Q: The target is a DUF3052 domain-containing protein from unclassified Betaproteobacteria: MRVLALNPPAHFRALLADAPADLVWLARVAPFDCAVAFADSAKELRAIFTKLEPKLTQDGMIWIAWPKKAAATKTDLHENLVRDIGLDADLVDIKVCAIDSTWSGLKFVRRVRDRVKS

The starting antibody Fv, numbered sequentially along each chain, is: VH: QVQLQQSGPELVRPGVSVKISCKGSGYILSKGGLHWVKQSHAESLEWIGVIYIRVGRTNYNQKFKDKATMTVDISSSTAYLELARLTSEDSAIYYCARLISPLSDEGYWGQGTLVTVSS VL: DIVMTQTPKFLLVSAGDKVTITCKASQSVGEFVTWYQQKPGQSPKLLIYYASERYAGVPDRFTGSGYGTDFTFTISTVQAEDLAVYFCQQYWNSPHTFGGGTKVEIK

Co-folded model of the target and the binder:
Amino acid sequence: MRVLALNPPAHFRALLADAPADLVWLARVAPFDCAVAFADSAKELRAIFTKLEPKLTQDGMIWIAWPKKAAATKTDLHENLVRDIGLDADLVDIKVCAIDSTWSGLKFVRRVRDRVKS
Amino acid sequence: QVQLQQSGPELVRPGVSVKISCKGSGYILSKGGLHWVKQSHAESLEWIGVIYIRVGRTNYNQKFKDKATMTVDISSSTAYLELARLTSEDSAIYYCARLISPLSDEGYWGQGTLVTVSS
Amino acid sequence: DIVMTQTPKFLLVSAGDKVTITCKASQSVGEFVTWYQQKPGQSPKLLIYYASERYAGVPDRFTGSGYGTDFTFTISTVQAEDLAVYFCQQYWNSPHTFGGGTKVEIK
């Protein structure tokens, strides 16, 4: 599994050291199976989808993380806007969760009928 | 050059339904969202909603939820707006539009479709 | 619903004048504001998106700025072909509401 982490906070980078050994961590954007992208503005989030969607594998996933309302980081992002930006990139949201006390997350995948078999 | 071509004017009586078409050239209706907008007069624009074409989801302005139905036929590159139980308040120009998205930096509006509901 | 209060409603100007139009949002919309131009008998055309980004092919005299609740659209040196109604729209939250429009006439 090829994995990207974009804009990860410091504590998330520490967790990368404990990741399973069979993951292939990409140093730059290339075709990937899983990405976790941290964004704190809608402009940044749109750029993230523009960059990542063309490189997402057919069965891959993109996790978007954004600051919760209570977080110190100010943001123009909220769950419905994050969803709308992902839908506008032809990806469907399938799971929402709190990543931790600071970050909310939304998981995006290609719709099964839109996947191209390799 | 016209990227979105809408169906012609409609003159209808109250109580009927009308279905407006919006045909895209090339691949314009194969990805992202397509928006619909009502213009009642020169200074009154109202957003009806968006249909996300490939994923098949819609988001309606609550004002239009029971009035409007957005659909798309990807194979014919044609989107539709159906307006139900028309009244004189529905008389307007209706536009389909593409906006800037993560998948496209092009934005276009159709030429508009005039709907006139005679009283 | 987020209200977009657009002012002024009407401007009569001479060619070469600076035109300034404002939109105030009833709550923060970040930078999710779009500006449109609608010439007589035409459909709206996109000029500015993300509050300040000029759409491809739009002349340099058209600019936008703002963040949060206060947005400004400017025509630095208005020309005769700029006769139109101008609209702002927020698309930060549904429904994506429009301003009431500003009619610009050239004397």
């Amino acid at each position: 599994m090829r994995v990207l982490a974009l804009n990860p906070p410091a504590h998330f980078r520490a967790l990368l050291a404990d990741a399973p050994a069979d993951l292939v961590w990409l140093a730059r954007v290339a075709p990937f199976d899983c990405a976790v992208a941290f964004a704190d503005s809608a402009k940044e989030l749109r750029a993230i989808f523009t960059k990542l969607e063309p490189k997402l594998t057919q069965d891959g996933m993109i996790w978007i993380a954004w600051p919760k309302k209570a977080a110190a980081t100010k943001t123009d992002l909220h769950e419905n806007l994050v969803r709308d930006i992902g839908l506008d990139a032809d990806l469907v949201d399938i799971k929402v969760c709190a990543i931790d006390s600071t970050w909310s997350g939304l998981k995006f995948v290609r719709r099964v009928r839109d996947r191209v078999k390799s | 050059q016209v990227q979105l071509q809408q169906s012609g004017p409609e003159l209808v009586r109250p109580g009927v339904s009308v279905k407006i078409s919006c045909k895209g050239s090339g691949y314009i209706l194969s990805k992202g969202g397509l928006h619909w907008v009502k213009q009642s007069h020169a200074e009154s624009l109202e957003w009806i909603g968006v249909i996300y074409i490939r994923v098949g989801r819609t988001n309606y302005n609550q004002k239009f939820k029971d009035k409007a139905t957005m659909t798309v036929d990807i194979s014919s590159s044609t989107a539709y707006l159906e307006l139900a139980r028309l009244t004189s308040e529905d008389s307007a120009i209706y536009y389909c539009a593409r906006l800037i998205s993560p998948l496209s930096d092009e934005g276009y509006w159709g030429q508009g479709t005039l709907v006139t509901v005679s009283s | 619903d987020i209200v977009m209060t657009q002012t002024p409603k009407f401007l009569l100007v001479s060619a070469g004048d600076k035109v300034t139009i404002t939109c105030k949002a009833s709550q923060s919309v970040g930078e999710f504001v779009t500006w449109y131009q609608q010439k007589p008998g035409q459909s709206p055309k996109l000029l500015i998106y993300y509050a300040s980004e000029r759409y491809a092919g739009v002349p340099d005299r058209f600019t936008g700025s703002g963040y949060g609740t206060d947005f400004t659209f400017t025509i630095s040196t208005v020309q005769a072909e700029d006769l139109a109604v101008y609209f702002c729209q927020q698309y930060w939250n549904s429904p994506h509401t429009f301003g009431g429009g500003t009619k610009v006439e050239i004397k």

A: All structures and outcomes here are predictions, and none comes from a binding measurement.

Q: What does VH V55T do?

A: Predicted affinity falls sharply. VH Val55 rests against target Asp90, Leu91 and Val92, with a backbone hydrogen bond to Arg111. Threonine is similar in size, but its hydroxyl may suit this partly nonpolar patch poorly. The mutant has no reliable pose to confirm that.

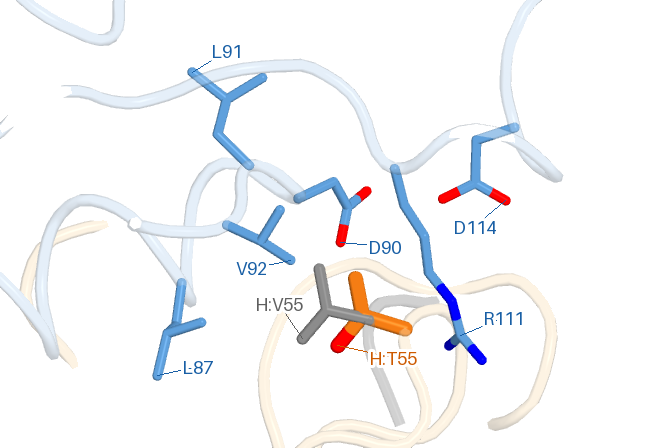
VH V55T near target Asp90, Leu91 and Val92, with the old side chain gray, the new one orange and target residues blue. In every panel, a dashed line is a polar contact in that particular model; a bond that most other predictions lack is treated as absent in the text.

Q: What about VH Y52I?

A: It is expected to hurt badly. VH Tyr52 lies against target Leu87 and Asp88, and the shorter, branched isoleucine probably cannot cover them as a flat ring does. Its own contacts are uncertain.

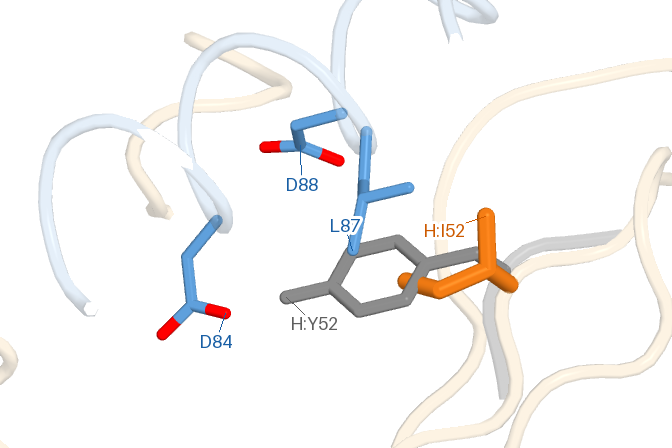
VH Y52I, overlaid on the baseline pose, near target Leu87 and Asp88.

Q: And VH N59H?

A: The change is predicted to be very damaging. VH Asn59 only grazes target Asp84, and the mutant cannot be placed confidently, so the contacts do not explain the loss.

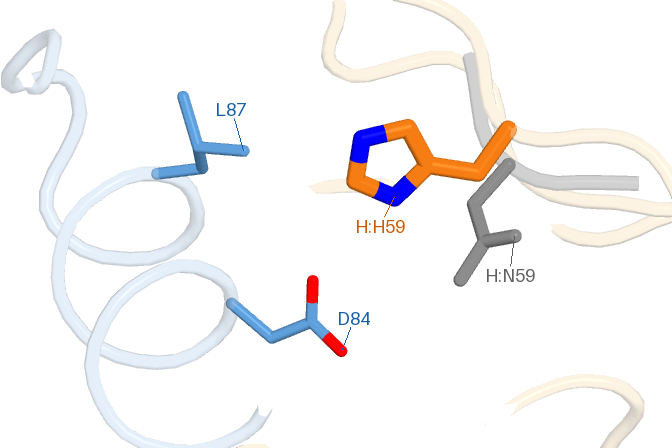
VH N59H beside target Asp84 and Leu87.

Q: How does VH Y52V/VL Y91D fare?

A: The modelled interface deteriorates severely, leaving no dependable pose. Valine removes the VH ring from target Leu87 and Asp88, while aspartate puts a charge where VL Tyr91 brushes target Leu81. Either change could be responsible.

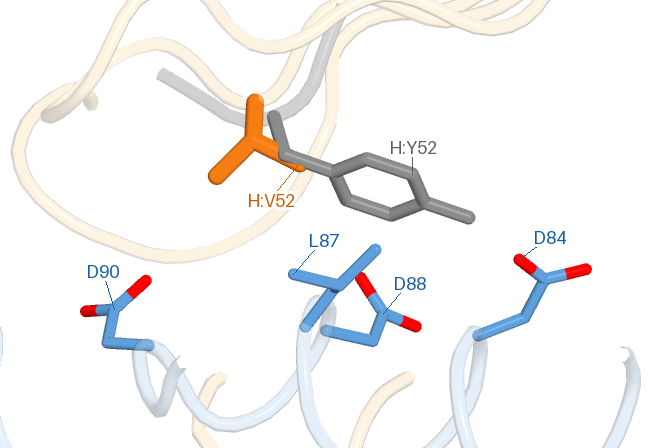
VH Y52V, overlaid on the baseline pose, near target Leu87 and Asp88.

Q: What happens with VL G30F/W92Y?

A: Predicted affinity rises, and this mutant becomes the baseline. VL Phe30 leans on target Asp76, which glycine hardly reaches. VL Tyr92 keeps tryptophan's hydrogen bond to the target Asp76 backbone and its contact with Asp76 and His78, loses a backbone hydrogen bond to His78, and gains Leu81. Meanwhile, VL Glu31 loses touch with target Lys43, and VL Phe32 with Leu81. Better aromatic coverage around Asp76 may explain the gain, but neither change can be credited alone.

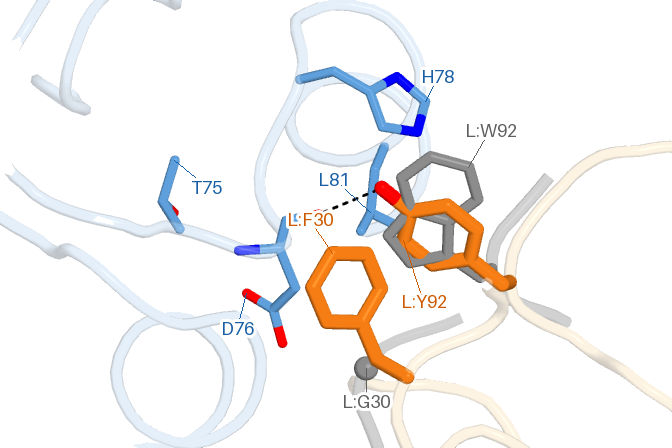
VL G30F/W92Y beside target Asp76, His78 and Leu81.

Q: How does VH R54Y/L103F compare with that baseline?

A: It is expected to be a weaker binder. VH Tyr54 meets target Asp90, as arginine does. VH Phe103 retains leucine's contact with target Asp88 and Ala89 but trades Arg46 for Thr50 and Glu53. The larger ring may seat the loop less well, though the two effects cannot be separated.

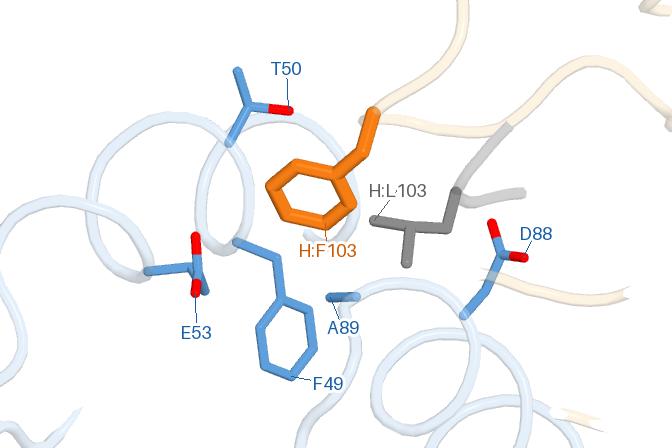
VH L103F near target Thr50, Glu53 and Asp88, with the baseline overlaid on the mutant's pose.

Q: What does VH R57L do?

A: Predicted affinity falls. VH Arg57 lies along target Leu87 and forms a salt bridge with Asp93, despite the positive Arg83 nearby. Leucine merely skims Leu87 and Arg111. The lost bridge and packing apparently outweigh any relief from repulsion.

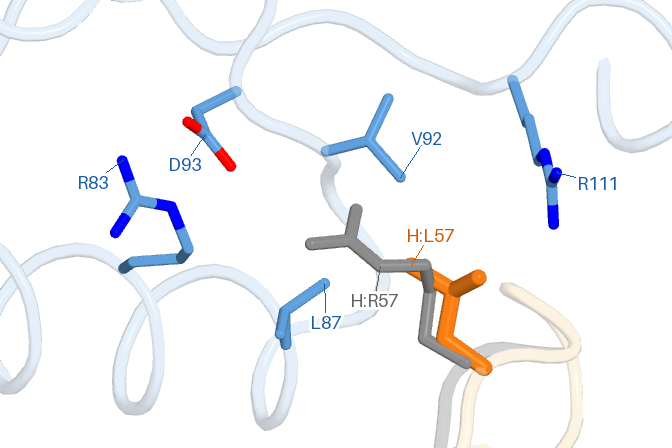
VH R57L among target Arg83, Leu87 and Asp93.

Q: And VH P102Y?

A: It is predicted to be tolerated, without clear gain, so the baseline stands. Like proline, VH Tyr102 touches target Ile85 and has a backbone hydrogen bond with Arg46. It also reaches Leu81, which seems to bring no net benefit.

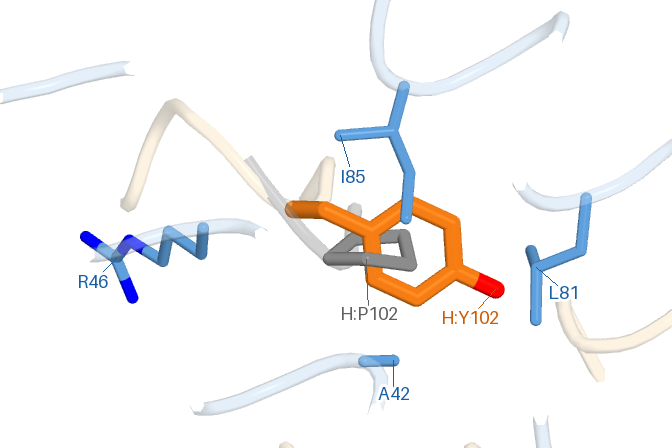
VH P102Y beside target Arg46, Leu81 and Ile85.

Q: What about VH R57Y?

A: This is expected to hurt. Tyrosine preserves the contact with target Leu87 but gives up the salt bridge to Asp93. Together with the leucine mutant, that suggests the positive charge matters here.

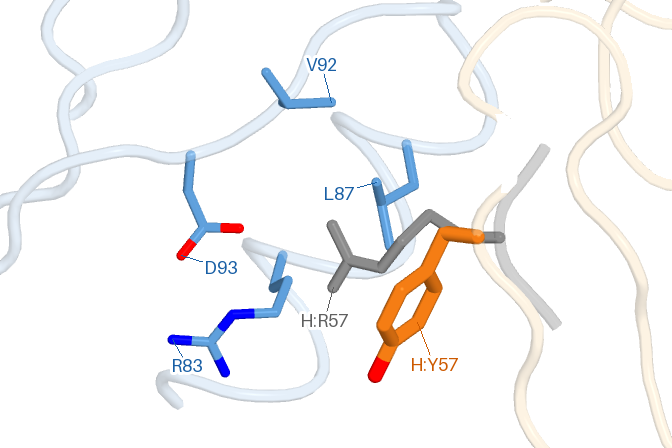
VH R57Y among target Arg83, Leu87 and Asp93.

Q: How does VH Y52M/R54N turn out?

A: Predicted affinity drops steeply. Flexible methionine replaces the ring over target Leu87 and Asp88, and asparagine shortens the side chain meeting Asp90. The new pose is uncertain, and ring loss is a plausible cause that this pair does not isolate.

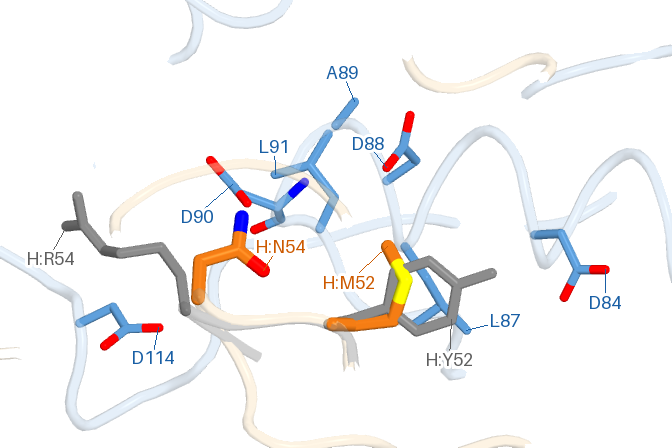
VH Y52M/R54N, overlaid on the baseline pose, near target Leu87, Asp88 and Asp90.

Q: And VH L103A/VL Y92N?

A: The modelled interface deteriorates greatly. VH Ala103 loses target Arg46 and scarcely reaches Asp88 and Ala89. VL Asn92 loses the hydrogen bond to target Asp76 and only brushes that residue, His78 and Leu81. Both smaller side chains probably leave gaps, though their shares of the loss are unknown.

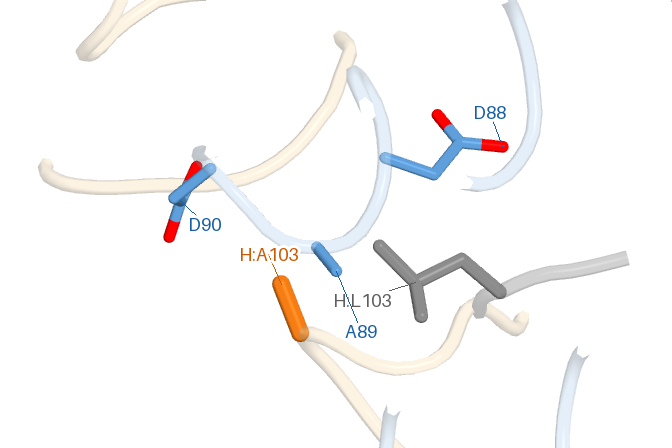
VH L103A near target Asp88, Ala89 and Asp90, with the baseline overlaid on the mutant's pose.

Q: What comes of VH Y52L?

A: A far weaker binder is expected, with no trustworthy pose. As with isoleucine, hydrophobicity alone seems unable to replace tyrosine against target Leu87 and Asp88.

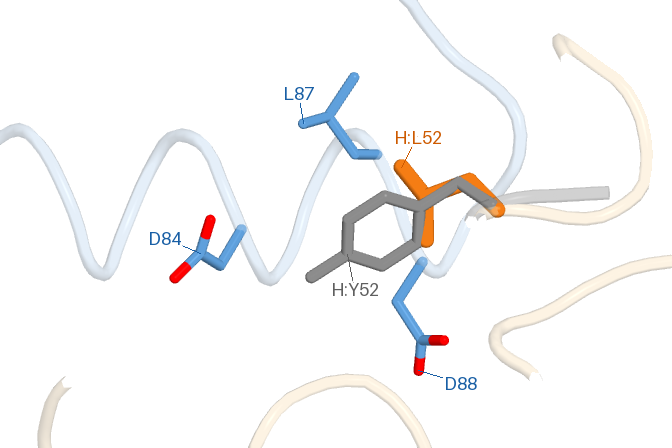
VH Y52L, overlaid on the baseline pose, near target Leu87 and Asp88.

Q: What about VL Y50W?

A: The modelled interface improves, and the change joins the baseline. VL Tyr50 only grazes target Arg46, whereas tryptophan settles against Lys43. VL Glu31 gains a salt bridge with that lysine, and VL Phe32 regains target Leu81. The broad indole may steady the lysine's long side chain for charge pairing.

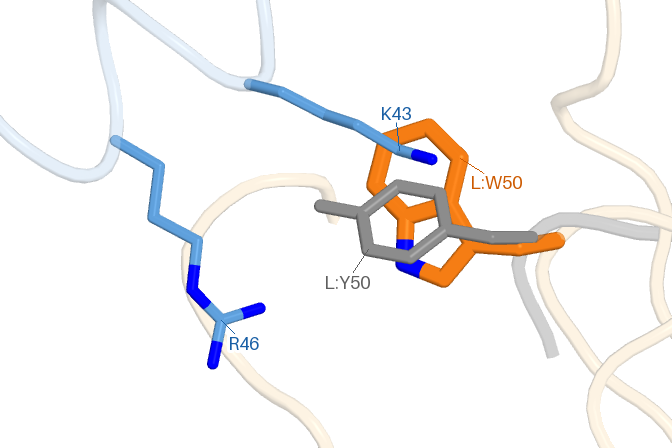
VL Y50W beside target Lys43 and Arg46.

Q: How does VH G33R/VL F30L fare?

A: The pair is predicted to be highly damaging. VH Arg33 keeps glycine's backbone hydrogen bond to target Asp88 and adds packing and a salt bridge there, while VL Leu30 still meets target Asp76. These contacts do not explain the loss. Strain from replacing glycine, or removal of the VL ring, might.

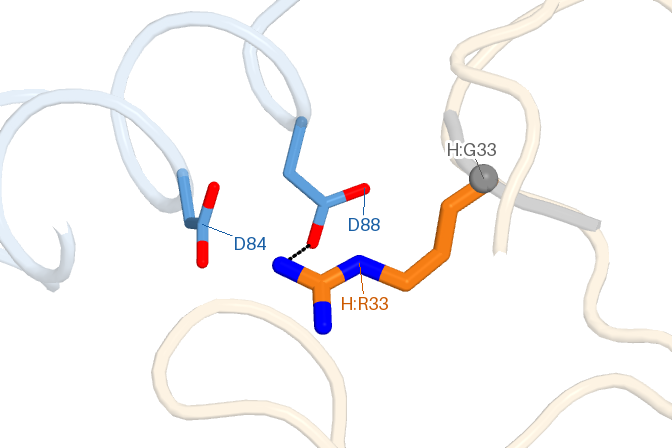
VH G33R beside target Asp84 and Asp88.

Q: And VH R54F/VL N93Q?

A: Predicted affinity is about level, so neither change is kept. VH Phe54 maintains contact with target Asp90 and adds a backbone hydrogen bond to Arg111, while VL Gln93 loses asparagine's hydrogen bond to target His78. The effects may cancel, or both may be small.

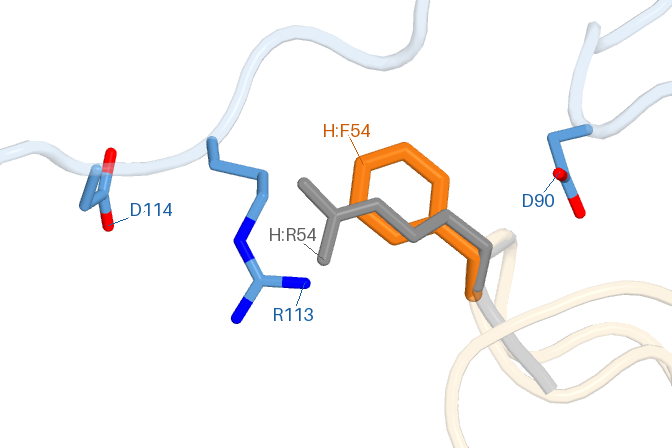
VH R54F near target Asp90, Arg113 and Asp114.

Q: Which design is best overall?

A: The one carrying VL G30F/Y50W/W92Y, with VH unchanged. It has a confidently modelled interface and is expected to be a much stronger binder than the start: VH: QVQLQQSGPELVRPGVSVKISCKGSGYILSKGGLHWVKQSHAESLEWIGVIYIRVGRTNYNQKFKDKATMTVDISSSTAYLELARLTSEDSAIYYCARLISPLSDEGYWGQGTLVTVSS VL: DIVMTQTPKFLLVSAGDKVTITCKASQSVFEFVTWYQQKPGQSPKLLIYWASERYAGVPDRFTGSGYGTDFTFTISTVQAEDLAVYFCQQYYNSPHTFGGGTKVEIK

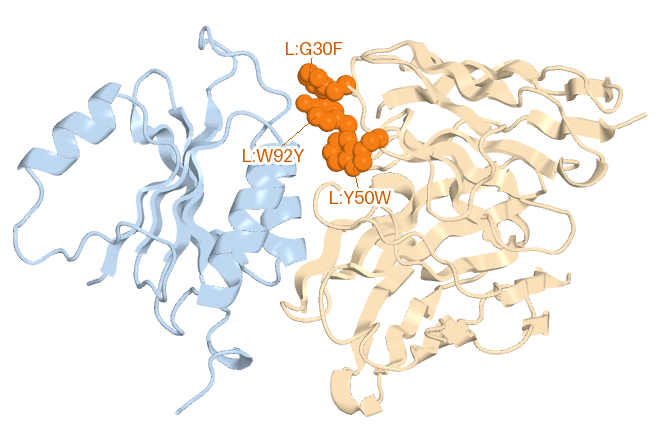
The final complex, with the target pale blue, the binder pale orange and the changed side chains as orange spheres.

Q: What does this target want from a binder?

A: In VH, the predictions favor Tyr52 over target Leu87 and Asp88, nonpolar Val55 beside Leu91 and Val92, and positive Arg57 facing Asp93. They also favor retaining VH Gly32 and Gly33, whose backbones bond to target Asp90 and Asp88, and VH Leu103 against target Arg46, Asp88 and Ala89.

In VL, they favor aromatics: Trp50 on target Lys43, and the pair Phe30 and Tyr92 around target Asp76, His78 and Leu81.

They argue against aliphatic residues at VH 52, threonine at VH 55, uncharged residues at VH 57, histidine at VH 59, and shrinking VH 103 and VL 92 together. Extra contacts alone, even a salt bridge, do not ensure higher predicted affinity.